Side-chain changes in a minibinder against a Magnetococcales carrier domain-containing protein

The target is a carrier domain-containing protein from a Magnetococcales bacterium.

Target sequence: MGSQILNILVHEIHTIIGKGTVDIVPESVLMDIPNWDSITHMQVITRTEEVFNIRFSIEELMAIATVDALVKAIKSKTSSSASDR

Starting binder sequence: MSFVERTVREVRKMKKKIQELRKEIRELEERGEEVDEELVEELEDARREEMRYVWKKMFRLKRSGDEEGLEEFVEALREIAREQ

Predicted structure:
């Protein structure tokens, strides 16, 4: 389910931004997360690509503004890749 | 130089300011001192300004149809991220 993807993402984000974190929920706006900047954004994107074995297009990167958007993008990419046709 | 090169230079300057503010806060915390609310606000403002600047420039490149420039800019951001 999507909750497994969410749990993995929350762990990866906390690893990147460090301790003393705010609760991260699907509604969370990425740029509102403490210590977030464009470099953190790219670190999270790159780590996500690695963990889920996917690659976001630039269009997708520019559309990912919330945790939920990132989850949906992951689901879309893993569904296509997992078909392995 | 090129638009992308100038933009990347500006992003690096903004990142340096953010890093300096984070370092100042970290040093206060390590000494057990209170972190001034004004300093926290300064960091937050710098961080949001950097994000807004980056999105504005990416959007400008996308609207102009400069796919090569957009790819160059995104790759530069990835490169800066690796320097952490």

All structures and effects on binding described here are computed predictions, and none has been measured.

Round 1 makes the changes E50R and A81G in the starting binder, which serves as the reference, and is predicted to weaken binding greatly. In the reference, binder Glu50 hydrogen-bonds to the backbone and side chain of target Ser38, while binder Ala81 rests against target Met42. The variant cannot be placed reliably on the target. Arginine cannot accept hydrogen bonds as a carboxylate does, and glycine tends to destabilize a helix, so either change could be responsible.

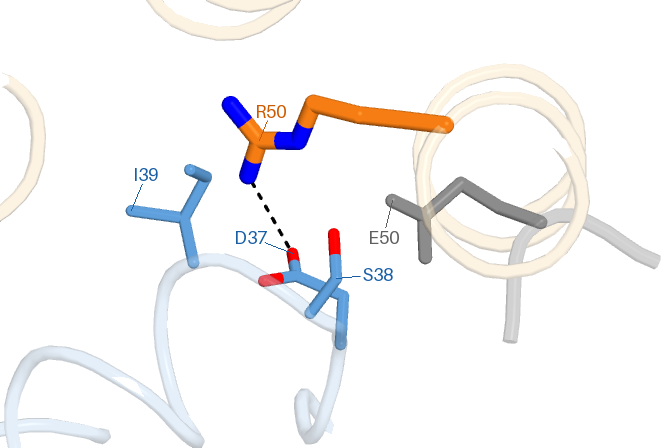
E50R near target Asp37, Ser38 and Ile39, with the old side chain in gray, the new one in orange and target residues in blue. Each close-up shows one of several predicted models, with close polar atoms joined by dashes; a bond that most other predictions lack is treated as absent in the text.

Round 2 tests E71F, and predicted binding is essentially unchanged. Glutamate and phenylalanine at this third-helix position both lie against target Ile58. Binder Trp55 gains contact with target His41, and binder Glu75 forms a salt bridge with target Arg55, but neither these additions nor the aromatic ring brings a net benefit. The change is not kept.

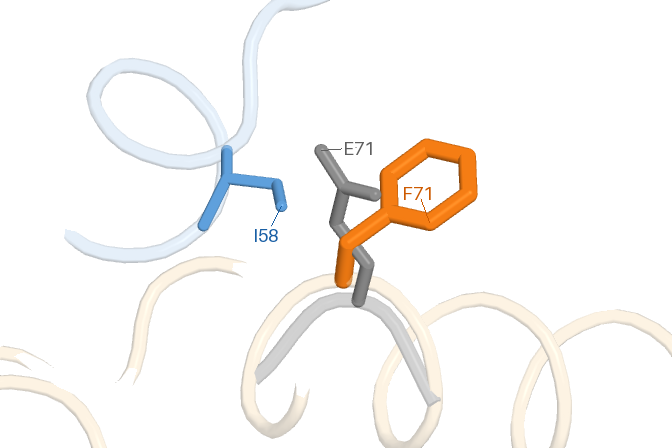
E71F beside target Ile58.

In round 3, E67R and I80M together are predicted to strengthen binding. Binder Glu67 has no consistent partner, whereas Arg67 forms a salt bridge with target Glu59. Met80 keeps the contact that Ile80 makes with target Ile39, and binder Trp55 loses touch with target Met62. The gain may come from removing a negative charge near an acidic target residue, or from a better fit of the flexible methionine. Both changes enter the reference.

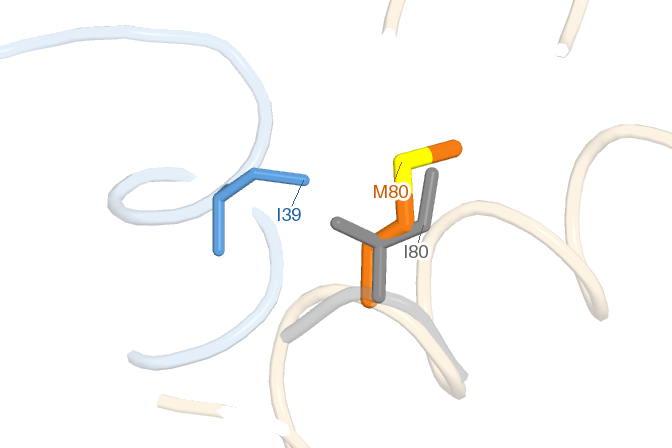
I80M beside target Ile39.

Round 4 introduces R67H, with no appreciable effect on predicted binding. The shorter histidine gives up the salt bridge to target Glu59 and finds no regular contact in its place. That bridge therefore seems to contribute little, and the reference keeps Arg67.

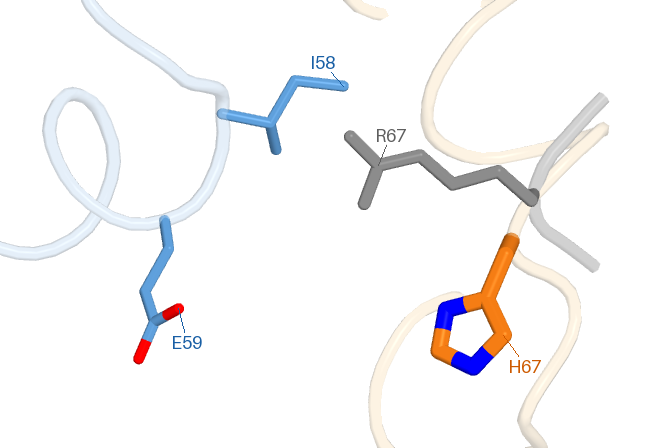
R67H near target Ile58 and Glu59.

Round 5 combines R52Q, V54I, K62V and L77F, a set predicted to weaken binding sharply. Binder residue 52 loses a marginal contact with target Met31, while residues 54 and 62 still meet target Ser38 and Met62, respectively. Leu77 only grazes target Ser38, Ile39 and Met42, but Phe77 presses against Ser38. Binder Met51 also loses target Trp36. Two enlarged side chains may crowd Ser38, although the contacts do not identify a single cause.

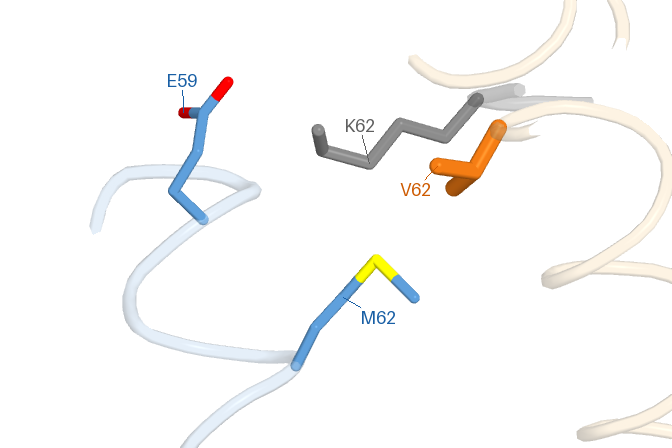
K62V near target Glu59 and Met62.

Round 6 pairs R52Q with R67M and leaves predicted binding about where it was. Neither new side chain holds a lasting contact, so the light touch on target Met31 and the salt bridge to target Glu59 both appear dispensable. The result also suggests that the loss in round 5 arises mainly among its other three changes.

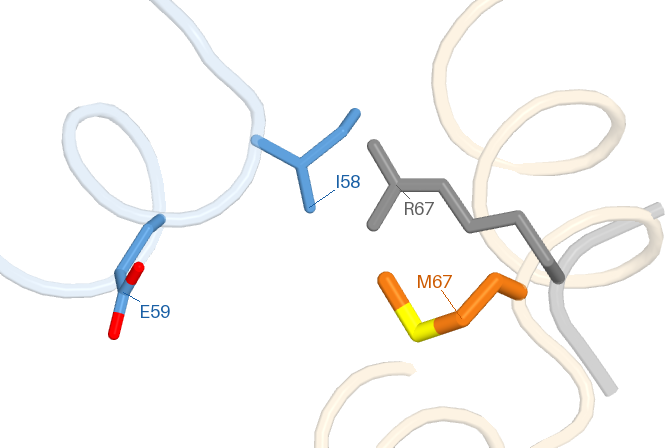
R67M near target Ile58 and Glu59.

With R67Y in round 7, predicted binding again matches the reference. Tyrosine loses the bridge to target Glu59, and its ring does not settle against the target. Histidine, methionine and tyrosine all serve as well as arginine, which suggests that the gain in round 3 comes from removing Glu67, from adding Met80, or from both.

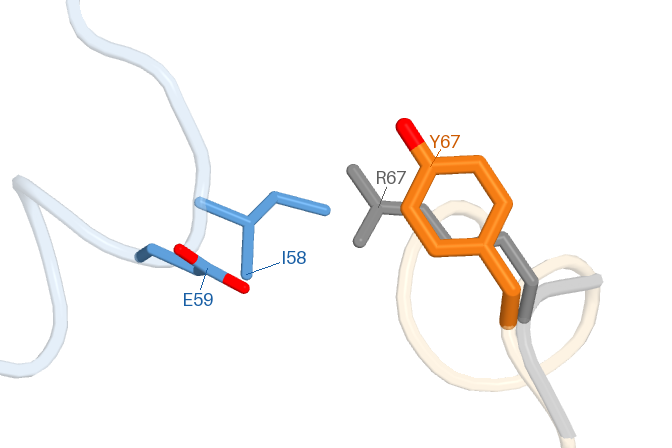
R67Y near target Ile58 and Glu59.

Round 8 brings M51A and R78D, which are predicted to weaken binding severely. Binder Met51 spans target Met31, Trp36, Asp37 and Ser38, but alanine reaches only Met31. Binder Arg78 lies against target Met42, hydrogen-bonds to Thr46 and pairs with Glu49; aspartate loses all of this and merely brushes target Ile39. The binder adopts a different pose. Lost hydrophobic bulk and a charge reversal near Glu49 are both plausible causes.

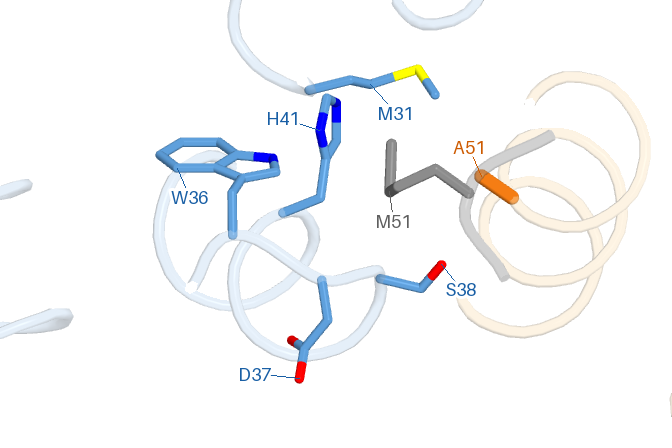
M51A among target Met31, Trp36, Asp37, Ser38 and His41.

The single change in round 9, E50V, is predicted to weaken binding greatly. Valine contacts target Asp37 and has a hydrogen bond to target Ser38 through its own backbone, but its side chain cannot replace the polar bonds of glutamate. Binder Met51 loses target Trp36, and new contacts from binder Arg47 to target Asp37 and from binder Arg78 to target Thr46 do not compensate. The Glu50 carboxylate probably anchors the binder at Ser38, which would also account for round 1.

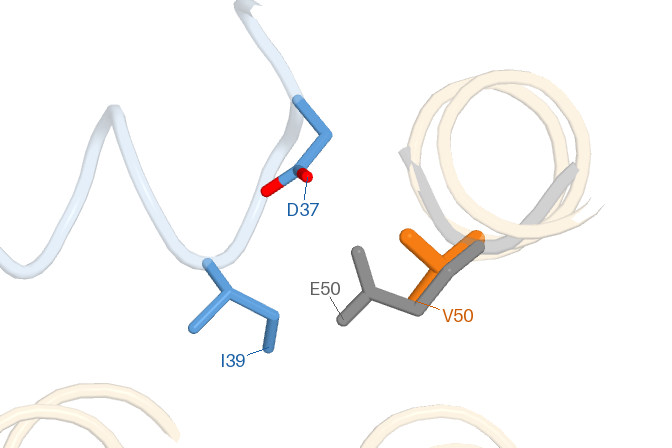
E50V near target Asp37 and Ile39, with the earlier binder superimposed on the new pose.

Round 10 tries E71H, which makes little difference to predicted binding. Histidine only skims target Ile58, where glutamate makes firmer contact. Together with the phenylalanine in round 2, this marks binder position 71 as tolerant, and the reference retains glutamate.

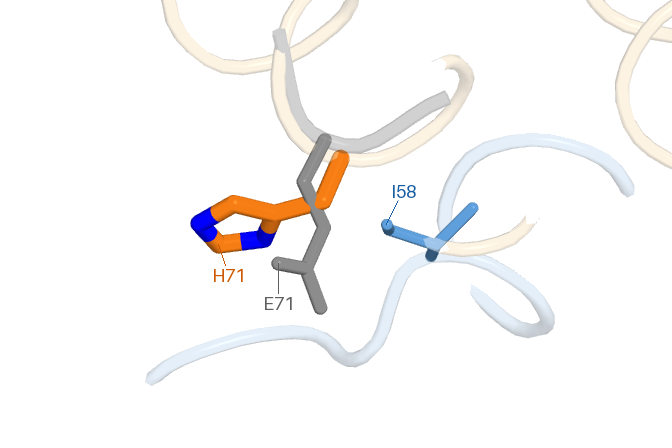
E71H beside target Ile58.

In round 11, R78Y is predicted to strengthen binding. Tyrosine gives up the arginine's hydrogen bond to target Thr46 and its salt bridge to target Glu49. Instead, the ring lies against target Met42, Ile45, Glu49 and Leu61, and the hydroxyl hydrogen-bonds to Glu49. Binder Trp55 regains target Met62, and binder Leu77 now rests on target Met42. Tyrosine appears to suit this site because it covers a hydrophobic patch while still satisfying the acid at its edge. Tyr78 joins the reference.

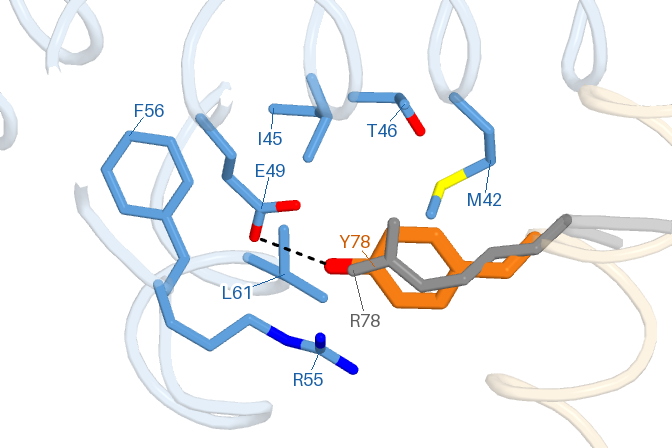
R78Y among target Met42, Ile45, Thr46, Glu49, Arg55, Phe56 and Leu61.

Round 12 makes four changes, S2N, K15M, E44D and M51I, and the combination is predicted to strengthen binding. Binder residue 2 has no steady contact in either form, and Asp44 drops the faint contacts of Glu44 with target Pro34 and Asn35. Met15 keeps the lysine's contact with target Ile39 and adds target Asp37. Ile51 holds target Met31, Trp36 and Asp37 but releases Ser38. A better hydrophobic fit at position 15 or 51 is a reasonable inference, though no change is isolated. All four are carried forward.

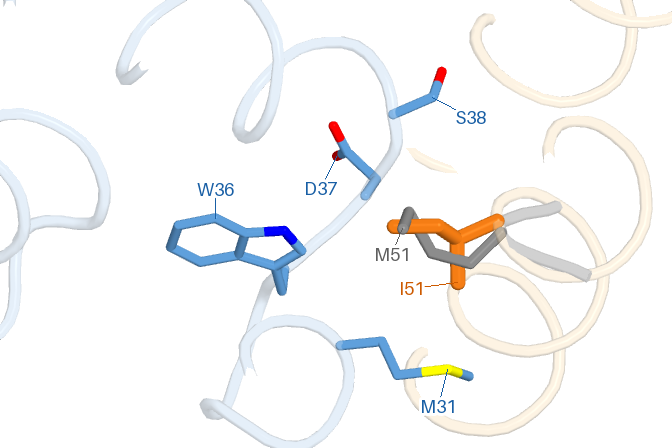
M51I among target Met31, Trp36, Asp37 and Ser38.

Round 13 tests L70K, which is predicted to weaken binding. Binder Leu70 touches both target Ile58 and Met62, whereas lysine keeps only Ile58. A charged side chain probably fits poorly against these two nonpolar residues, even with target Glu59 nearby. Leucine stays in the reference.

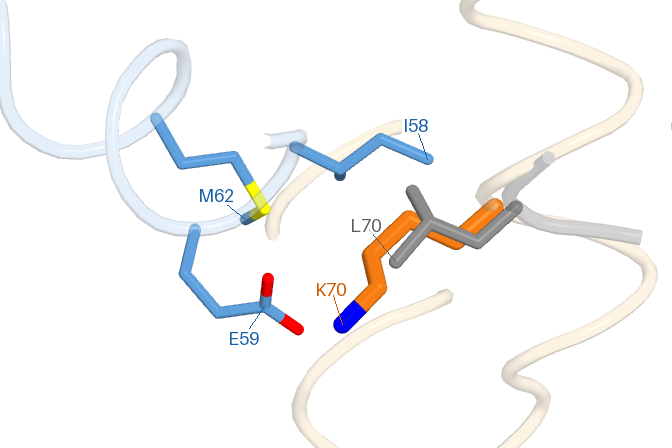
L70K near target Ile58, Glu59 and Met62.

For K62Q and R67G in round 14, the prediction is no meaningful change in binding. Binder Gln62 lies against target Met62 as the lysine does, and Gly67 gives up the salt bridge to target Glu59. Neither positive charge seems necessary, and position 67 manages without any side chain. Neither change is adopted.

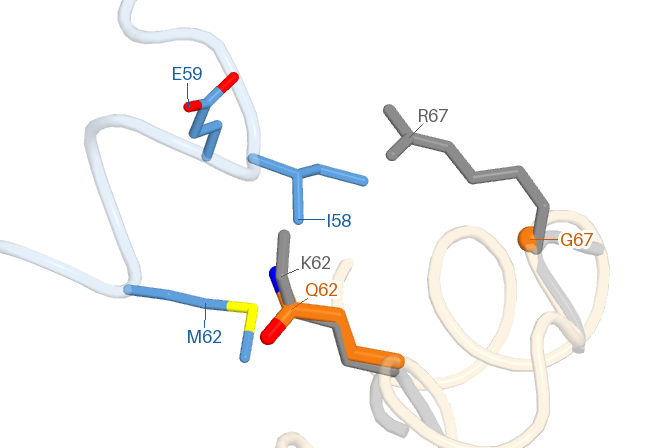
K62Q and R67G near target Ile58, Glu59 and Met62.

Round 15 combines R47G, R48K, R52Q and A81V, and predicted binding stays level with the reference. Binder Arg47 hydrogen-bonds to the backbone of target Met31 and Trp36, but glycine only grazes Trp36 and Asp37. Lys48 loses the arginine's salt bridge to target Asp32, Gln52 leaves target Met31, and Val81 keeps the alanine's contacts with target Met42 and Gln43. Binder Tyr78 and Gln84 lose target Ile45 and Gln43, respectively. New contacts may offset these losses, as binder Leu43 and Asp44 engage target Asn35 and binder Ile51 reaches target Ser38. The reference stands.

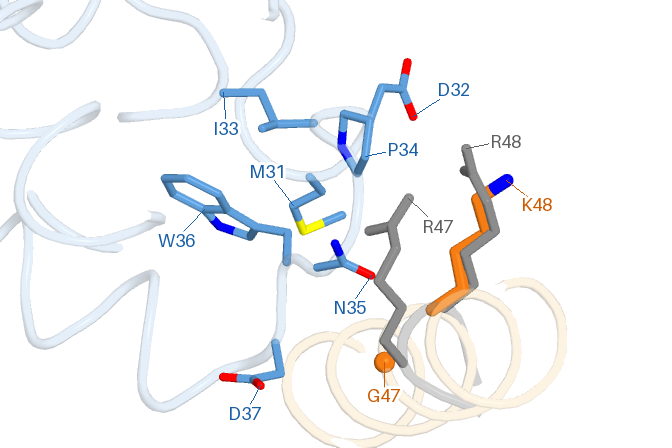
R47G and R48K along the target segment from Met31 to Asp37.

In round 16, R22E, R47K, E50A and Y78F are predicted to weaken binding drastically. No dependable bound arrangement emerges, so only the old contacts can guide interpretation. Binder Arg22 hydrogen-bonds to target Asn35 and pairs with target Asp37, which glutamate would be expected to repel. Lysine lacks the branched donor group of Arg47, phenylalanine lacks the hydroxyl that meets target Glu49, and alanine removes the carboxylate at target Ser38. Round 9 suggests that losing Glu50 could suffice, but the others may contribute.

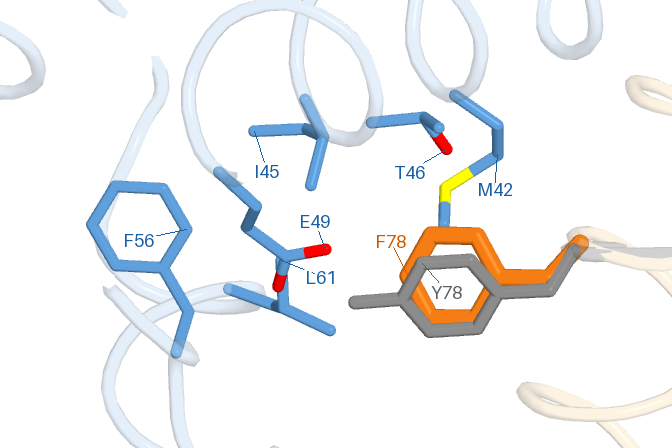
Y78F among target Met42, Ile45, Thr46, Glu49, Phe56 and Leu61, with the variant superimposed on the earlier design's pose.

Round 17 pairs L70D with L77I and is predicted to weaken binding by a wide margin. Like lysine in round 13, binder Asp70 keeps target Ile58 but loses target Met62. Ile77 preserves the leucine's contact with target Met42, and the backbone of binder Ala81 gains a hydrogen bond to target Gln43. A charge against the nonpolar patch, here a negative one near target Glu59, is the likelier cause, although a cost from isoleucine cannot be excluded.

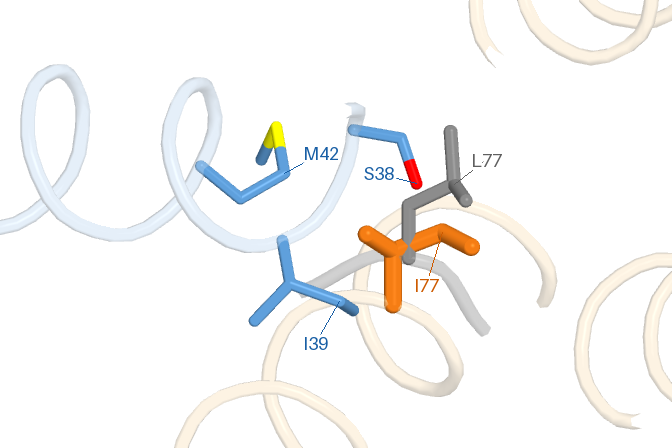
L77I near target Ser38, Ile39 and Met42.

Round 18 applies R47E, R48L, F59P and Y78F, which together are predicted to weaken binding. Binder Glu47 still touches target Asn35 but loses the hydrogen bonds to the target backbone, and Leu48 loses the bridge to target Asp32. Phe78 retains target Met42, Ile45 and Leu61 but not Glu49. Pro59 still meets target Met62, yet binder Trp55 and Lys62 no longer do, perhaps because proline distorts the second helix. Added contacts from binder Ile51 to target Ser38 and from binder Ala81 to target Gln43 do not make up the deficit, which cannot be assigned to one change.

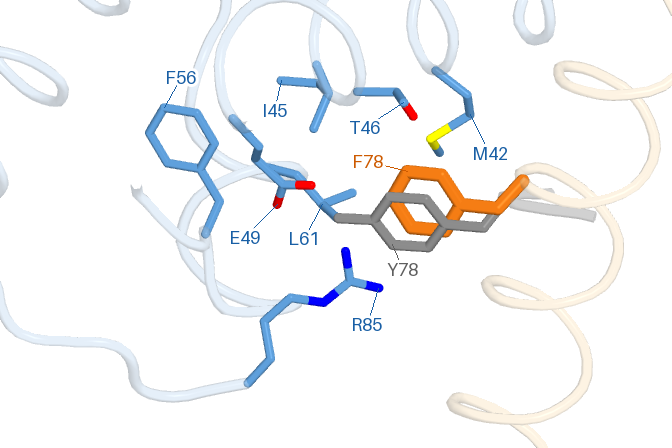
Y78F among target Met42, Ile45, Thr46, Glu49, Phe56, Leu61 and Arg85.

The best design overall is the reference from round 12, carrying S2N, K15M, E44D, M51I, E67R, R78Y and I80M. Its interface is modelled with confidence, and it is predicted to bind much more strongly than the starting design.

Final binder sequence: MNFVERTVREVRKMMKKIQELRKEIRELEERGEEVDEELVEELDDARREEIRYVWKKMFRLKRSGDREGLEEFVEALYEMAREQ

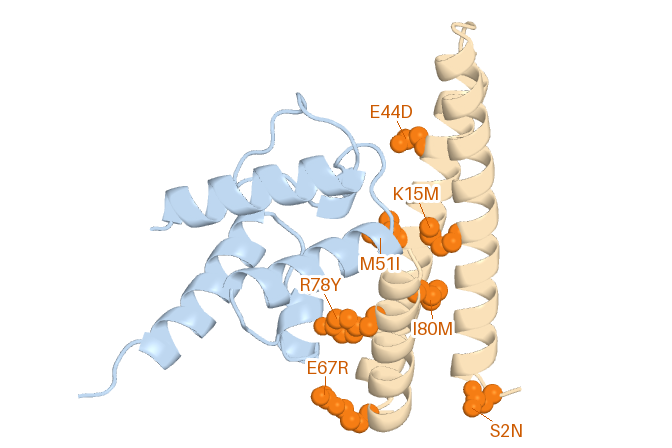
The whole final complex, with the target in pale blue, the binder in pale orange and side chains that differ from the start as orange spheres.

For this target, the predictions favor a polar anchor supported by hydrophobic contacts. The clearest requirements, each backed by a single change, are glutamate at binder position 50 to hydrogen-bond with target Ser38, tyrosine at 78 to cover target Met42, Ile45 and Leu61 while bonding to Glu49, and a nonpolar residue such as leucine at 70 against target Ile58 and Met62. Evidence from combined changes supports a substantial hydrophobic side chain at 51 beside target Met31 and Trp36, methionines at 15 and 80 around target Ile39, and leucine at 77 against target Met42. Binder Arg22 complements target Asn35 and Asp37, and binder Trp55, Met58 and Phe59 surround target Met62, though their individual contributions are untested.

Binder positions 52, 67 and 71 tolerate substitution, and the salt bridge to target Glu59 appears optional. Binder Arg47 and Arg48 can be replaced in at least one combination where other contacts form. The predictions argue against removing the carboxylate at 50 or placing a charge at 70. Less certainly, they also disfavor extra bulk at 54 and 77 near target Ser38, alanine at 51, proline in the second helix, and acidic side chains facing target Asp37 or Glu49.